# Antibody Changes Against an NfeD-like Domain

The target is the NfeD-like C-terminal domain-containing protein from Actinomycetota.

Target sequence: MTPTSPLGSQVPDDASQDLVGTIGWVTVPIVIGHPGEVVVPVRGGTEAFAAWSDEPVAKNTRVVVVECRTARSVSVSPLNLG

Starting antibody, heavy-chain and light-chain variable domains, each numbered sequentially: VH: QVQLKQSGPGLVQPSQSLSITCTVSGFSHTNLKSHWVRQSPGKGLEWLGVILGGGKTFYNTPFTSRLSINKDNSKSQVFFKMNSLQSNDTAIYYCARGDTVGELAQEYWGQGTLVTVSA VL: DILLTQSPVILSVSPGERVSFSCRASQSVSKDLHWYQQRTNGSPRLLIKYASELDDGIPSRFSGSGSGTDFTLSINSVESEDIADYYCQQGLKFPSTFGAGTKLELK

This is the structural model for those sequences.
């Protein structure tokens, strides 16, 4: 079960696809049905993205980007459970 | 103390499937996660894929069409299956996992399963 | 994919010597670079995580340094039990990748 883009008006191009598989961390907690925020390394720096997940994810949790939704939003999965 | 123990066949005929089970002990009440890595003389250590604690999988691009990783948390087992093996798939296959803080470094490794694909 | 290039291929040293292993990444991996030891017939053993953090139980003669693209593993006084292959691994982005390794042998 993955969150869907509410508008879906644009398909991300090659730059957005480069984020899938990248490891970042949560800066604003993610709850089901409401996005949080993650910070992801991009081009030698970091950028913030709106973030959705199939499960709640606490602040400072390491995550992996599983899908690029728009140019500024991603779906993520947490790495710290196990 | 955490241990990863692997089982599965060592000799595989071309075009057949490989199945390896990784059994985790020394943890209790945990969502299983496991990376899979193989090692061959020609390509060294090669990351194949991962199943995360929540069940999401990532597969390295060359393997996406023939690799499947699944798990059963109640049995403490992770299942690795790869289809359509050829001779260049001969390698030692490992399950591995990181510490609870991150998936980035693999703290624990199985003993390895030598898989030989006859020519 | 992020390529890791290890050099040299083989290090030949006498016991007690200091040795250094190099790993260079094709793009910045920040500090998400990890080092493993693999002895003959053994599984990889984590030595250093996040460039410089010794894993539990690893002797203090091992150390790691670097950030970005250039990383070094050092053994300040080689012992016979250190004869092994040494690999670097980046964990910043899937697919995770490994260097081709450096073999440490005694003269």
């Amino acid at each position: 079960m993955t969150p869907t883009s509410p508008l879906g008006s644009q398909v991300p191009d090659d730059a957005s696809q480069d984020l899938v598989g990248t490891i970042g961390w949560v800066t604003v907690p993610i709850v089901i049905g409401h996005p949080g925020e993650v910070v992801v390394p991009v081009r030698g720096g970091t950028e913030a993205f709106a973030a959705w997940s199939d499960e709640p994810v606490a602040k400072n949790t390491r995550v992996v980007v599983v899908e690029c939704r728009t140019a500024r939003s991603v779906s993520v999965s947490p790495l710290n459970l196990g | 103390q955490v241990q990863l123990k692997q089982s599965g066949p060592g000799l595989v005929q071309p075009s057949q499937s490989l199945s390896i089970t990784c059994t985790v002990s020394g943890f209790s009440h945990t969502n299983l996660k496991s990376h899979w890595v193989r090692q061959s003389p020609g390509k060294g250590l090669e990351w194949l894929g991962v199943i995360l604690g929540g069940g999401k999988t990532f597969y390295n691009t060359p393997f996406t069409s023939r690799l499947s990783i699944n798990k059963d948390n109640s049995k403490s087992q992770v299942f690795f299956k790869m289809n359509s093996l050829q001779s260049n798939d001969t390698a030692i296959y490992y399950c591995a996992r990181g510490d609870t803080v991150g998936e980035l470094a693999q703290e624990y490794w199985g003993q390895g399963t030598l898989v030989t694909v006859s020519a | 994919d992020i390529l890791l290039t290890q050099s040299p291929v083989i290090l030949s040293v006498s016991p007690g010597e200091r040795v250094s292993f190099s790993c260079r990444a094709s793009q910045s991996v920040s500090k998400d670079l990890h080092w493993y030891q693999q002895r003959t017939n053994g599984s990889p053993r984590l030595l250093i995580k996040y460039a410089s953090e010794l894993d539990d139980g690893i002797p203090s003669r091992f150390s790691g340094s670097g950030s970005g693209t250039d990383f070094t593993l050092s053994i300040n006084s080689v012992e016979s039990e250190d004869i092994a292959d040494y690999y670097c691994q980046q964990g910043l982005k899937f697919p995770s990748t490994f260097g081709a390794g450096t073999k440490l042998e005694l003269k």

Every structure and every outcome below is computed, not measured: likely, but unverified.

## 1. Heavy-chain Leu52Trp

The first mutant carries the change Leu52Trp in the second heavy-chain loop (CDR-H2), and it is computed to be unfavorable. The parent sequence, here the starting antibody, is kept. In the parent, heavy-chain Leu52 rests against target Leu79, one nonpolar side chain against another. The model cannot place the tryptophan reliably, so its new contacts cannot be read. Tryptophan is also nonpolar but much larger, and its bulk may fit poorly here.

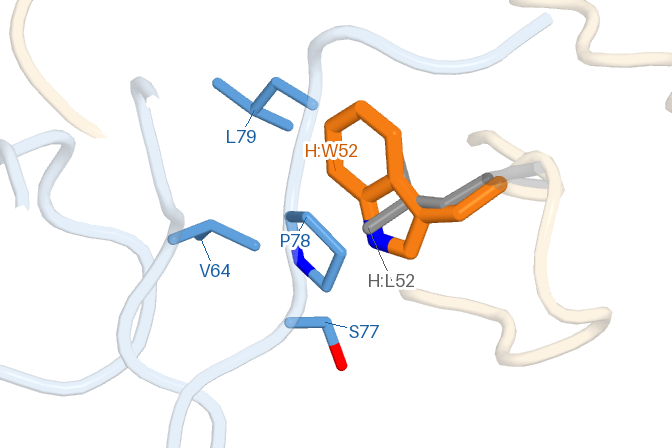
Heavy-chain Leu52Trp near target Val64, Ser77, Pro78 and Leu79, with the old side chain in gray, the new one in orange and the target in blue. Throughout, dashed lines are the polar contacts of just the one model drawn; some don't hold up in repeat predictions, and the text doesn't count them.

## 2. Heavy-chain Phe58Val

Phe58Val, also in CDR-H2, is tried next on the same parent sequence. The predicted effect is negative, and the parent stays as it was. Heavy-chain Phe58 lies over target Val64 and Val66, a greasy patch that suits an aromatic ring. Valine is nonpolar too, but smaller, and the model gives it no dependable position. A likely reason for the drop is that valine offers less nonpolar surface to these two residues.

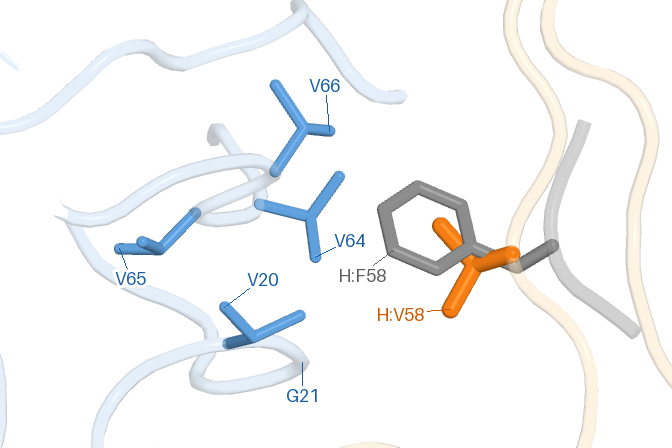
Heavy-chain Phe58Val, drawn with target Val20, Gly21, Val64, Val65 and Val66.

## 3. Heavy-chain Lys56Arg

This mutant exchanges one positively charged CDR-H2 side chain for another, Lys56Arg. The change is computed to be favorable, and the mutant becomes the parent sequence. Heavy-chain Lys56 lies against target Val66. Arg56 keeps that contact and adds hydrogen bonds to target Ser5 and Ser77. Nearby, heavy-chain Trp47 now touches target Leu7, while heavy-chain Thr57 hydrogen-bonds to target Thr4 and pairs backbone to backbone with target Ser5. Arginine can form more hydrogen bonds than lysine, which may help beside these serines.

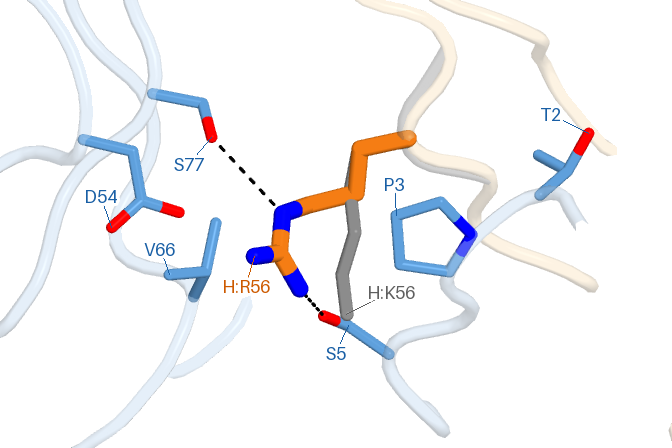
Heavy-chain Lys56Arg, with target Thr2, Pro3, Ser5, Asp54, Val66 and Ser77.

## 4. Heavy-chain Asp99Asn and Thr100Ile

Two neighboring changes in the third heavy-chain loop (CDR-H3), Asp99Asn and Thr100Ile, are made together. For the pair, the predicted effect is negative, so the parent sequence is retained. Neither position holds the target firmly beforehand: heavy-chain Asp99 has no lasting contact, and Thr100 only grazes target Asn80, Leu81 and Gly82. Afterward, Asn99 and Ile100 make equally light contacts. The visible losses are elsewhere: heavy-chain Trp47 leaves target Leu7, Arg56 loses its bond to Ser5, and Thr57 loses its bond to Thr4. These losses fit the poorer outcome, but the contacts do not show how the changes cause them, nor which change matters.

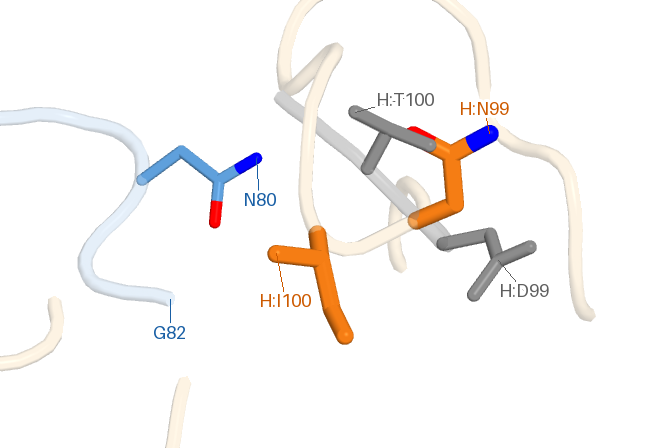
Heavy-chain Asp99Asn and Thr100Ile, with target Asn80 and Gly82.

## 5. Heavy-chain Thr57Ser

Thr57Ser, in CDR-H2, is computed to be unfavorable, and the parent sequence does not change. Heavy-chain Thr57 hydrogen-bonds to target Thr4 and pairs through its backbone with target Ser5. Serine keeps the hydroxyl group and lacks only a methyl group, yet its modelled position is not trustworthy. Lost hydrogen-bonding ability is therefore not an obvious explanation, and the contacts leave the result unexplained.

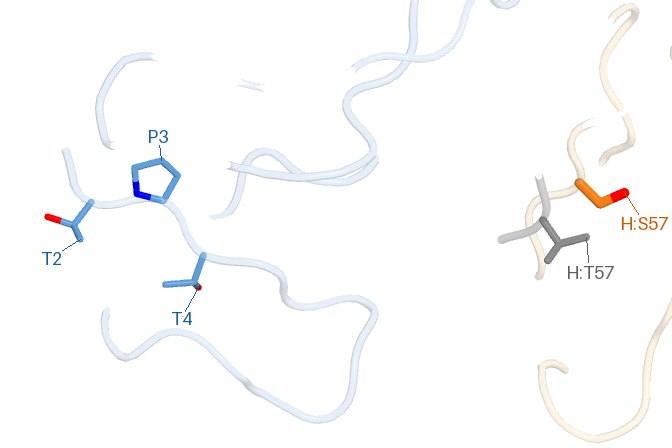
Heavy-chain Thr57Ser, with target Thr2, Pro3 and Thr4.

## 6. Heavy-chain Gly102Asn

In CDR-H3, Gly102Asn gives glycine a polar side chain. The predicted effect is positive, and this mutant is the new parent sequence. The new side chain is not the evident source of the gain: heavy-chain Gly102 merely brushes target Asn80, and Asn102 has no lasting contact at all. Instead, heavy-chain His29 and Lys33 now settle against target Gly82. Why a change in CDR-H3 should accompany those contacts is not clear from the model.

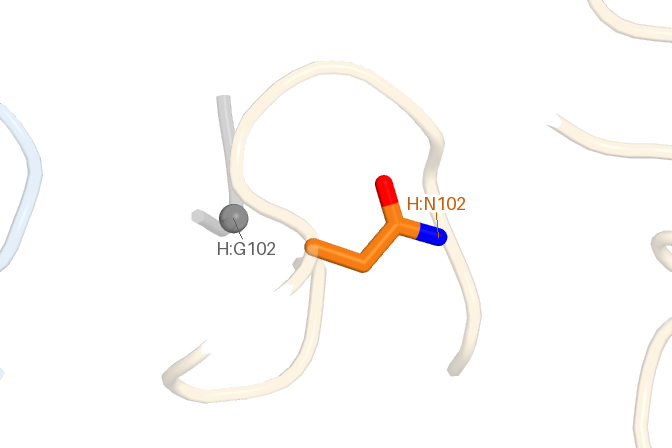
Heavy-chain Gly102Asn, with no target residue close enough to be drawn.

## 7. Heavy-chain Leu52Phe

Position 52 returns with a different aromatic residue, Leu52Phe. This change is computed to be strongly unfavorable, and the parent sequence is kept. As before, heavy-chain Leu52 sits against target Leu79, and the model finds no reliable placement for its replacement. Phenylalanine is smaller than tryptophan but still bulkier than leucine. Both results are consistent with a site that has little room for an aromatic ring.

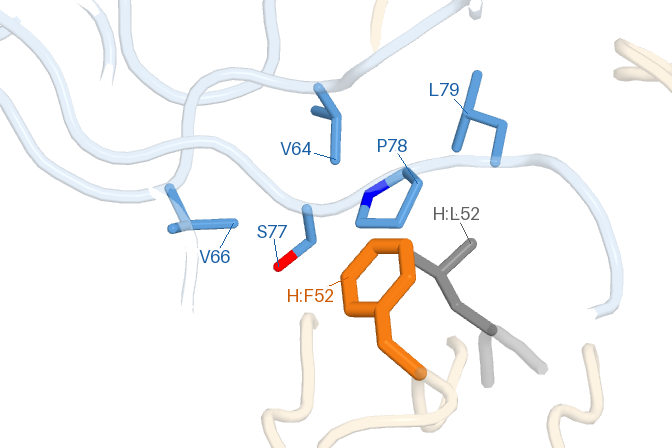
Heavy-chain Leu52Phe, with target Val64, Val66, Ser77, Pro78 and Leu79.

## 8. Light-chain Tyr50Gln

The change Tyr50Gln falls in the second light-chain loop (CDR-L2). It is computed to be neutral, and the parent sequence stays. Light-chain Tyr50 and Gln50 alike only skim target Arg62, so there is probably little here to gain or lose. Heavy-chain Leu104 does come to rest against Arg62 in this mutant, but with no clear overall benefit.

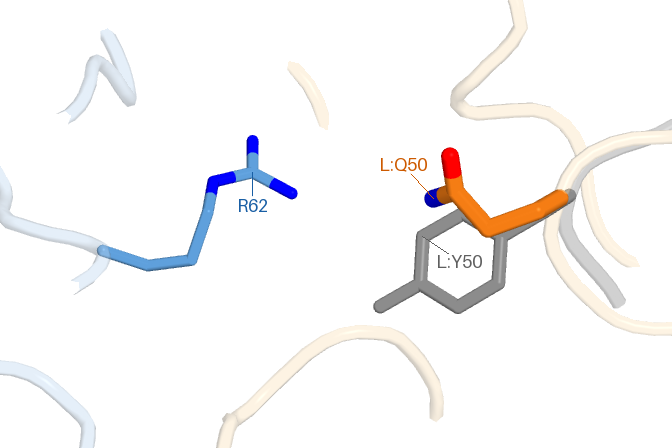
Light-chain Tyr50Gln, with target Arg62.

## 9. Light-chain Lys93Asn

For Lys93Asn, in the third light-chain loop (CDR-L3), the predicted effect is strongly negative. The parent sequence is unchanged. Light-chain Lys93 is busy: its side chain hydrogen-bonds to the backbone of target Asp18, forms a salt bridge with that residue's acidic side chain, and both hydrogen-bonds to and lies against target Thr22. Asparagine has no confident position. It is shorter and uncharged, so it cannot replace the salt bridge, a probable cause of the loss.

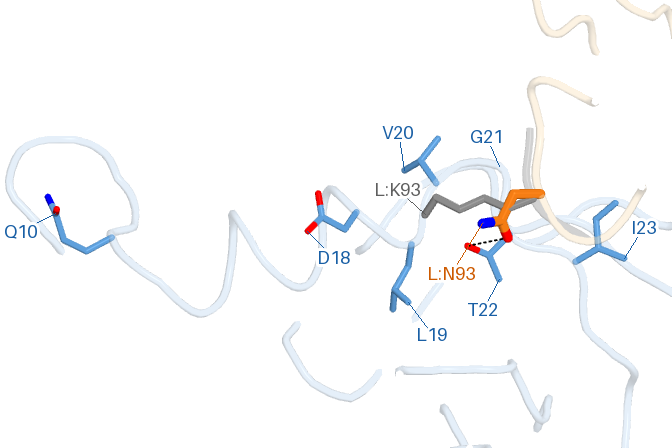
Light-chain Lys93Asn, with target Gln10, Asp18, Leu19, Val20, Gly21, Thr22 and Ile23.

## 10. Light-chain Lys93His

The same lysine is now replaced by histidine, Lys93His. Again the change is computed to be strongly unfavorable, and the parent sequence remains. The contacts at stake are those with target Asp18 and Thr22, and histidine, like asparagine, cannot be placed with confidence. Histidine is shorter than lysine and mostly uncharged at neutral pH, so the same inference holds: target Asp18 appears to call for a long, positively charged partner.

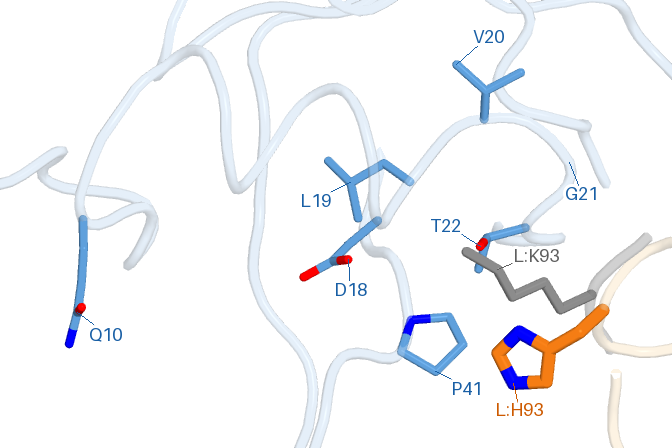
Light-chain Lys93His, with target Gln10, Asp18, Leu19, Val20, Gly21, Thr22 and Pro41.

## 11. Heavy-chain Arg56Thr and light-chain Leu92His

This mutant joins heavy-chain Arg56Thr, in CDR-H2, to light-chain Leu92His, in CDR-L3. Together they are computed to be unfavorable, and the parent sequence is kept. Heavy-chain Arg56 touches target Pro3 and Val66 and hydrogen-bonds to Ser5 and Ser77; Thr56 reaches only Ser77. Light-chain Leu92 pairs backbone to backbone with target Ile23 and lies against Pro41; His92 keeps only Pro41. Heavy-chain Thr57 and Thr61 also lose hydrogen bonds to the target's Pro3, Thr4 and Leu7. Threonine's shorter, uncharged side chain may contribute, but the two changes are not separated.

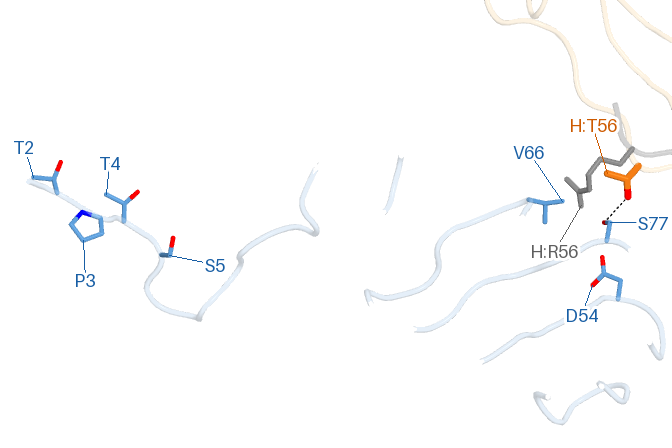
Heavy-chain Arg56Thr, with target Thr2, Pro3, Thr4, Ser5, Asp54, Val66 and Ser77.

## 12. Heavy-chain Val101Glu and light-chain Leu92Gln

Heavy-chain Val101Glu, in CDR-H3, is paired with light-chain Leu92Gln. The predicted effect of the pair is positive, and the mutant becomes the parent sequence. Heavy-chain position 101 has no steady contact with the target before or after. Light-chain Gln92 keeps the backbone pairing with target Ile23, and its side chain adds a hydrogen bond to the Ile23 backbone, while the contact with Pro41 drops away. Glutamine's polar side chain offers a plausible reason for the gain, but Val101Glu cannot be ruled out as a contributor.

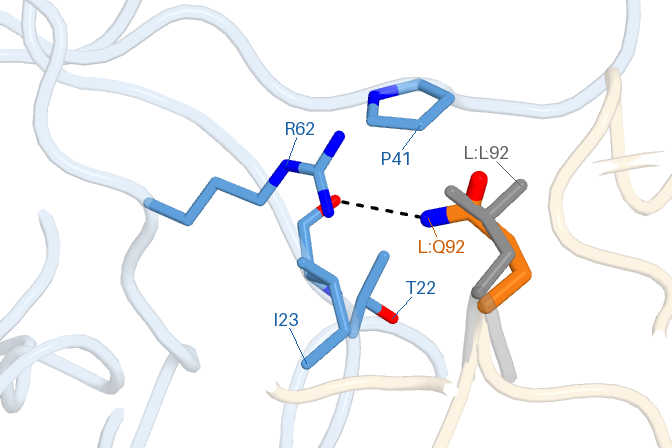
Light-chain Leu92Gln, with target Thr22, Ile23, Pro41 and Arg62.

## 13. Heavy-chain Thr100Pro

Thr100Pro, in CDR-H3, is computed to be neutral, so the parent sequence stands. Heavy-chain Thr100 just grazes target Asn80, and Pro100 has no lasting contact. With so little contact to begin with, a small effect is unsurprising.

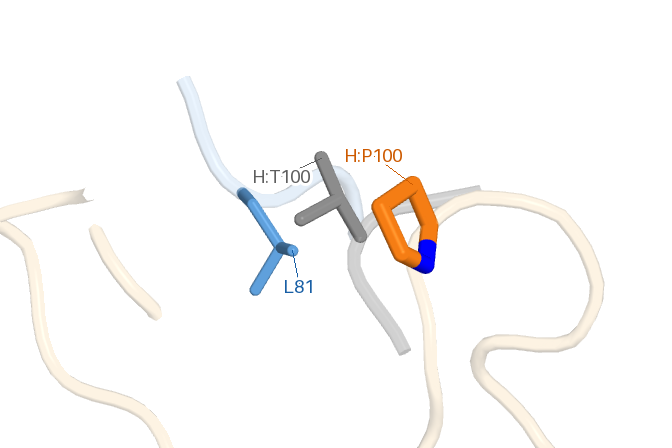
Heavy-chain Thr100Pro, with target Leu81.

## 14. Heavy-chain Lys33Gln

Lys33Gln, in the first heavy-chain loop (CDR-H1), is computed to be favorable and gives a new parent sequence. Heavy-chain Lys33 lies against target Leu81 and Gly82. Gln33 lies against Leu79 instead, and its backbone hydrogen-bonds to target Asn80. Next to it, heavy-chain Asn31 pairs through its backbone with target Leu81 and rests on it, and Leu32 meets Asn80. In exchange, heavy-chain Glu103 gives up its contacts with Leu79 and Asn80. An uncharged side chain may suit this stretch, where the lysine has no acidic partner.

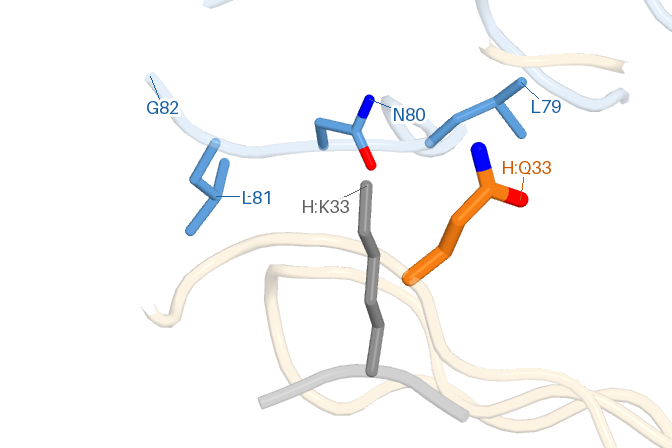
Heavy-chain Lys33Gln, with target Leu79, Asn80, Leu81 and Gly82.

## 15. Heavy-chain His29Asn

For His29Asn, also in CDR-H1, the predicted effect is neutral, and the parent sequence is not replaced. Heavy-chain His29 has no steady contact with the target, and Asn29 only brushes Leu81, so the position seems to matter little.

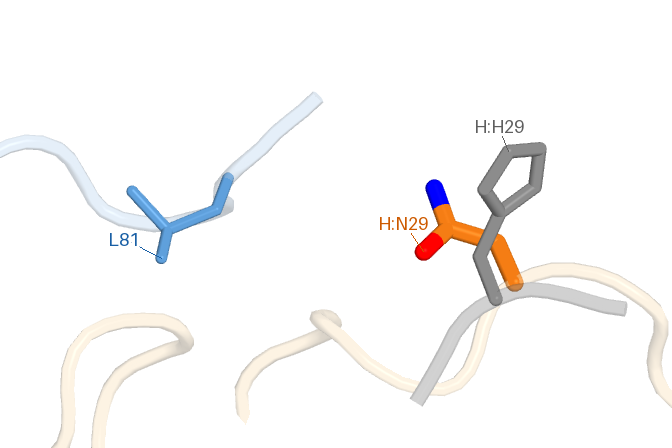
Heavy-chain His29Asn, with target Leu81.

## The best design

The best design is the Lys33Gln mutant, which also carries heavy-chain Lys56Arg, Val101Glu and Gly102Asn and light-chain Leu92Gln. It is predicted to be far better than the starting antibody.

Best design, heavy-chain and light-chain: VH: QVQLKQSGPGLVQPSQSLSITCTVSGFSHTNLQSHWVRQSPGKGLEWLGVILGGGRTFYNTPFTSRLSINKDNSKSQVFFKMNSLQSNDTAIYYCARGDTENELAQEYWGQGTLVTVSA VL: DILLTQSPVILSVSPGERVSFSCRASQSVSKDLHWYQQRTNGSPRLLIKYASELDDGIPSRFSGSGSGTDFTLSINSVESEDIADYYCQQGQKFPSTFGAGTKLELK

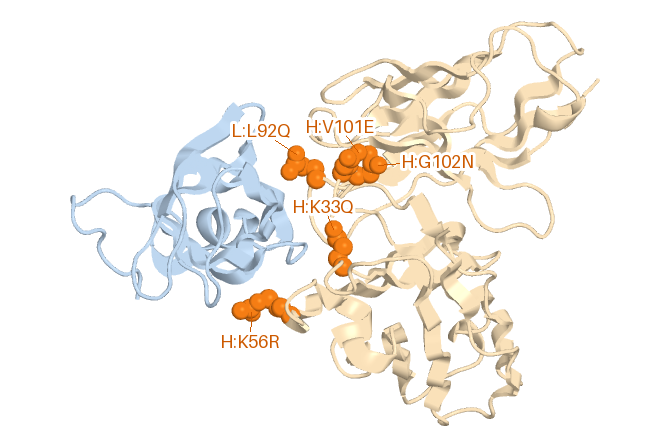
The whole complex, with the target in pale blue, the antibody in pale orange and the side chains that differ from the start as orange spheres.

## What this target wants from a binder

The predictions favor a nonpolar core flanked by well-matched polar contacts. At heavy-chain 52, they favor leucine against target Leu79 over either larger aromatic tried. At heavy-chain 58, they favor phenylalanine over valine, against target Val64 and Val66.

Charge matters at the edges. Light-chain 93 wants lysine near target Asp18; both shorter replacements are predicted to cost a great deal. Heavy-chain 56 favors arginine over lysine, and in the best design it bridges to target Asp54 and hydrogen-bonds to Ser77. Threonine there looks poor, though it was tried only alongside another change. Heavy-chain Glu103 forms a salt bridge with target Arg62, but no replacement was tried.

Along target Leu79 to Leu81, backbone pairing from CDR-H1 accompanies the gain from glutamine at heavy-chain 33. Light-chain 92 probably favors glutamine, which bonds to the Ile23 backbone, over histidine, but both came with other changes. Heavy-chain 57 favors threonine over serine, for reasons the contacts do not reveal.

Light-chain 50 and heavy-chain 29 tolerate the changes tried, as heavy-chain 100 does proline. The predictions advise against aromatic bulk at heavy-chain 52, lost nonpolar surface at heavy-chain 58, and a lost positive charge at light-chain 93.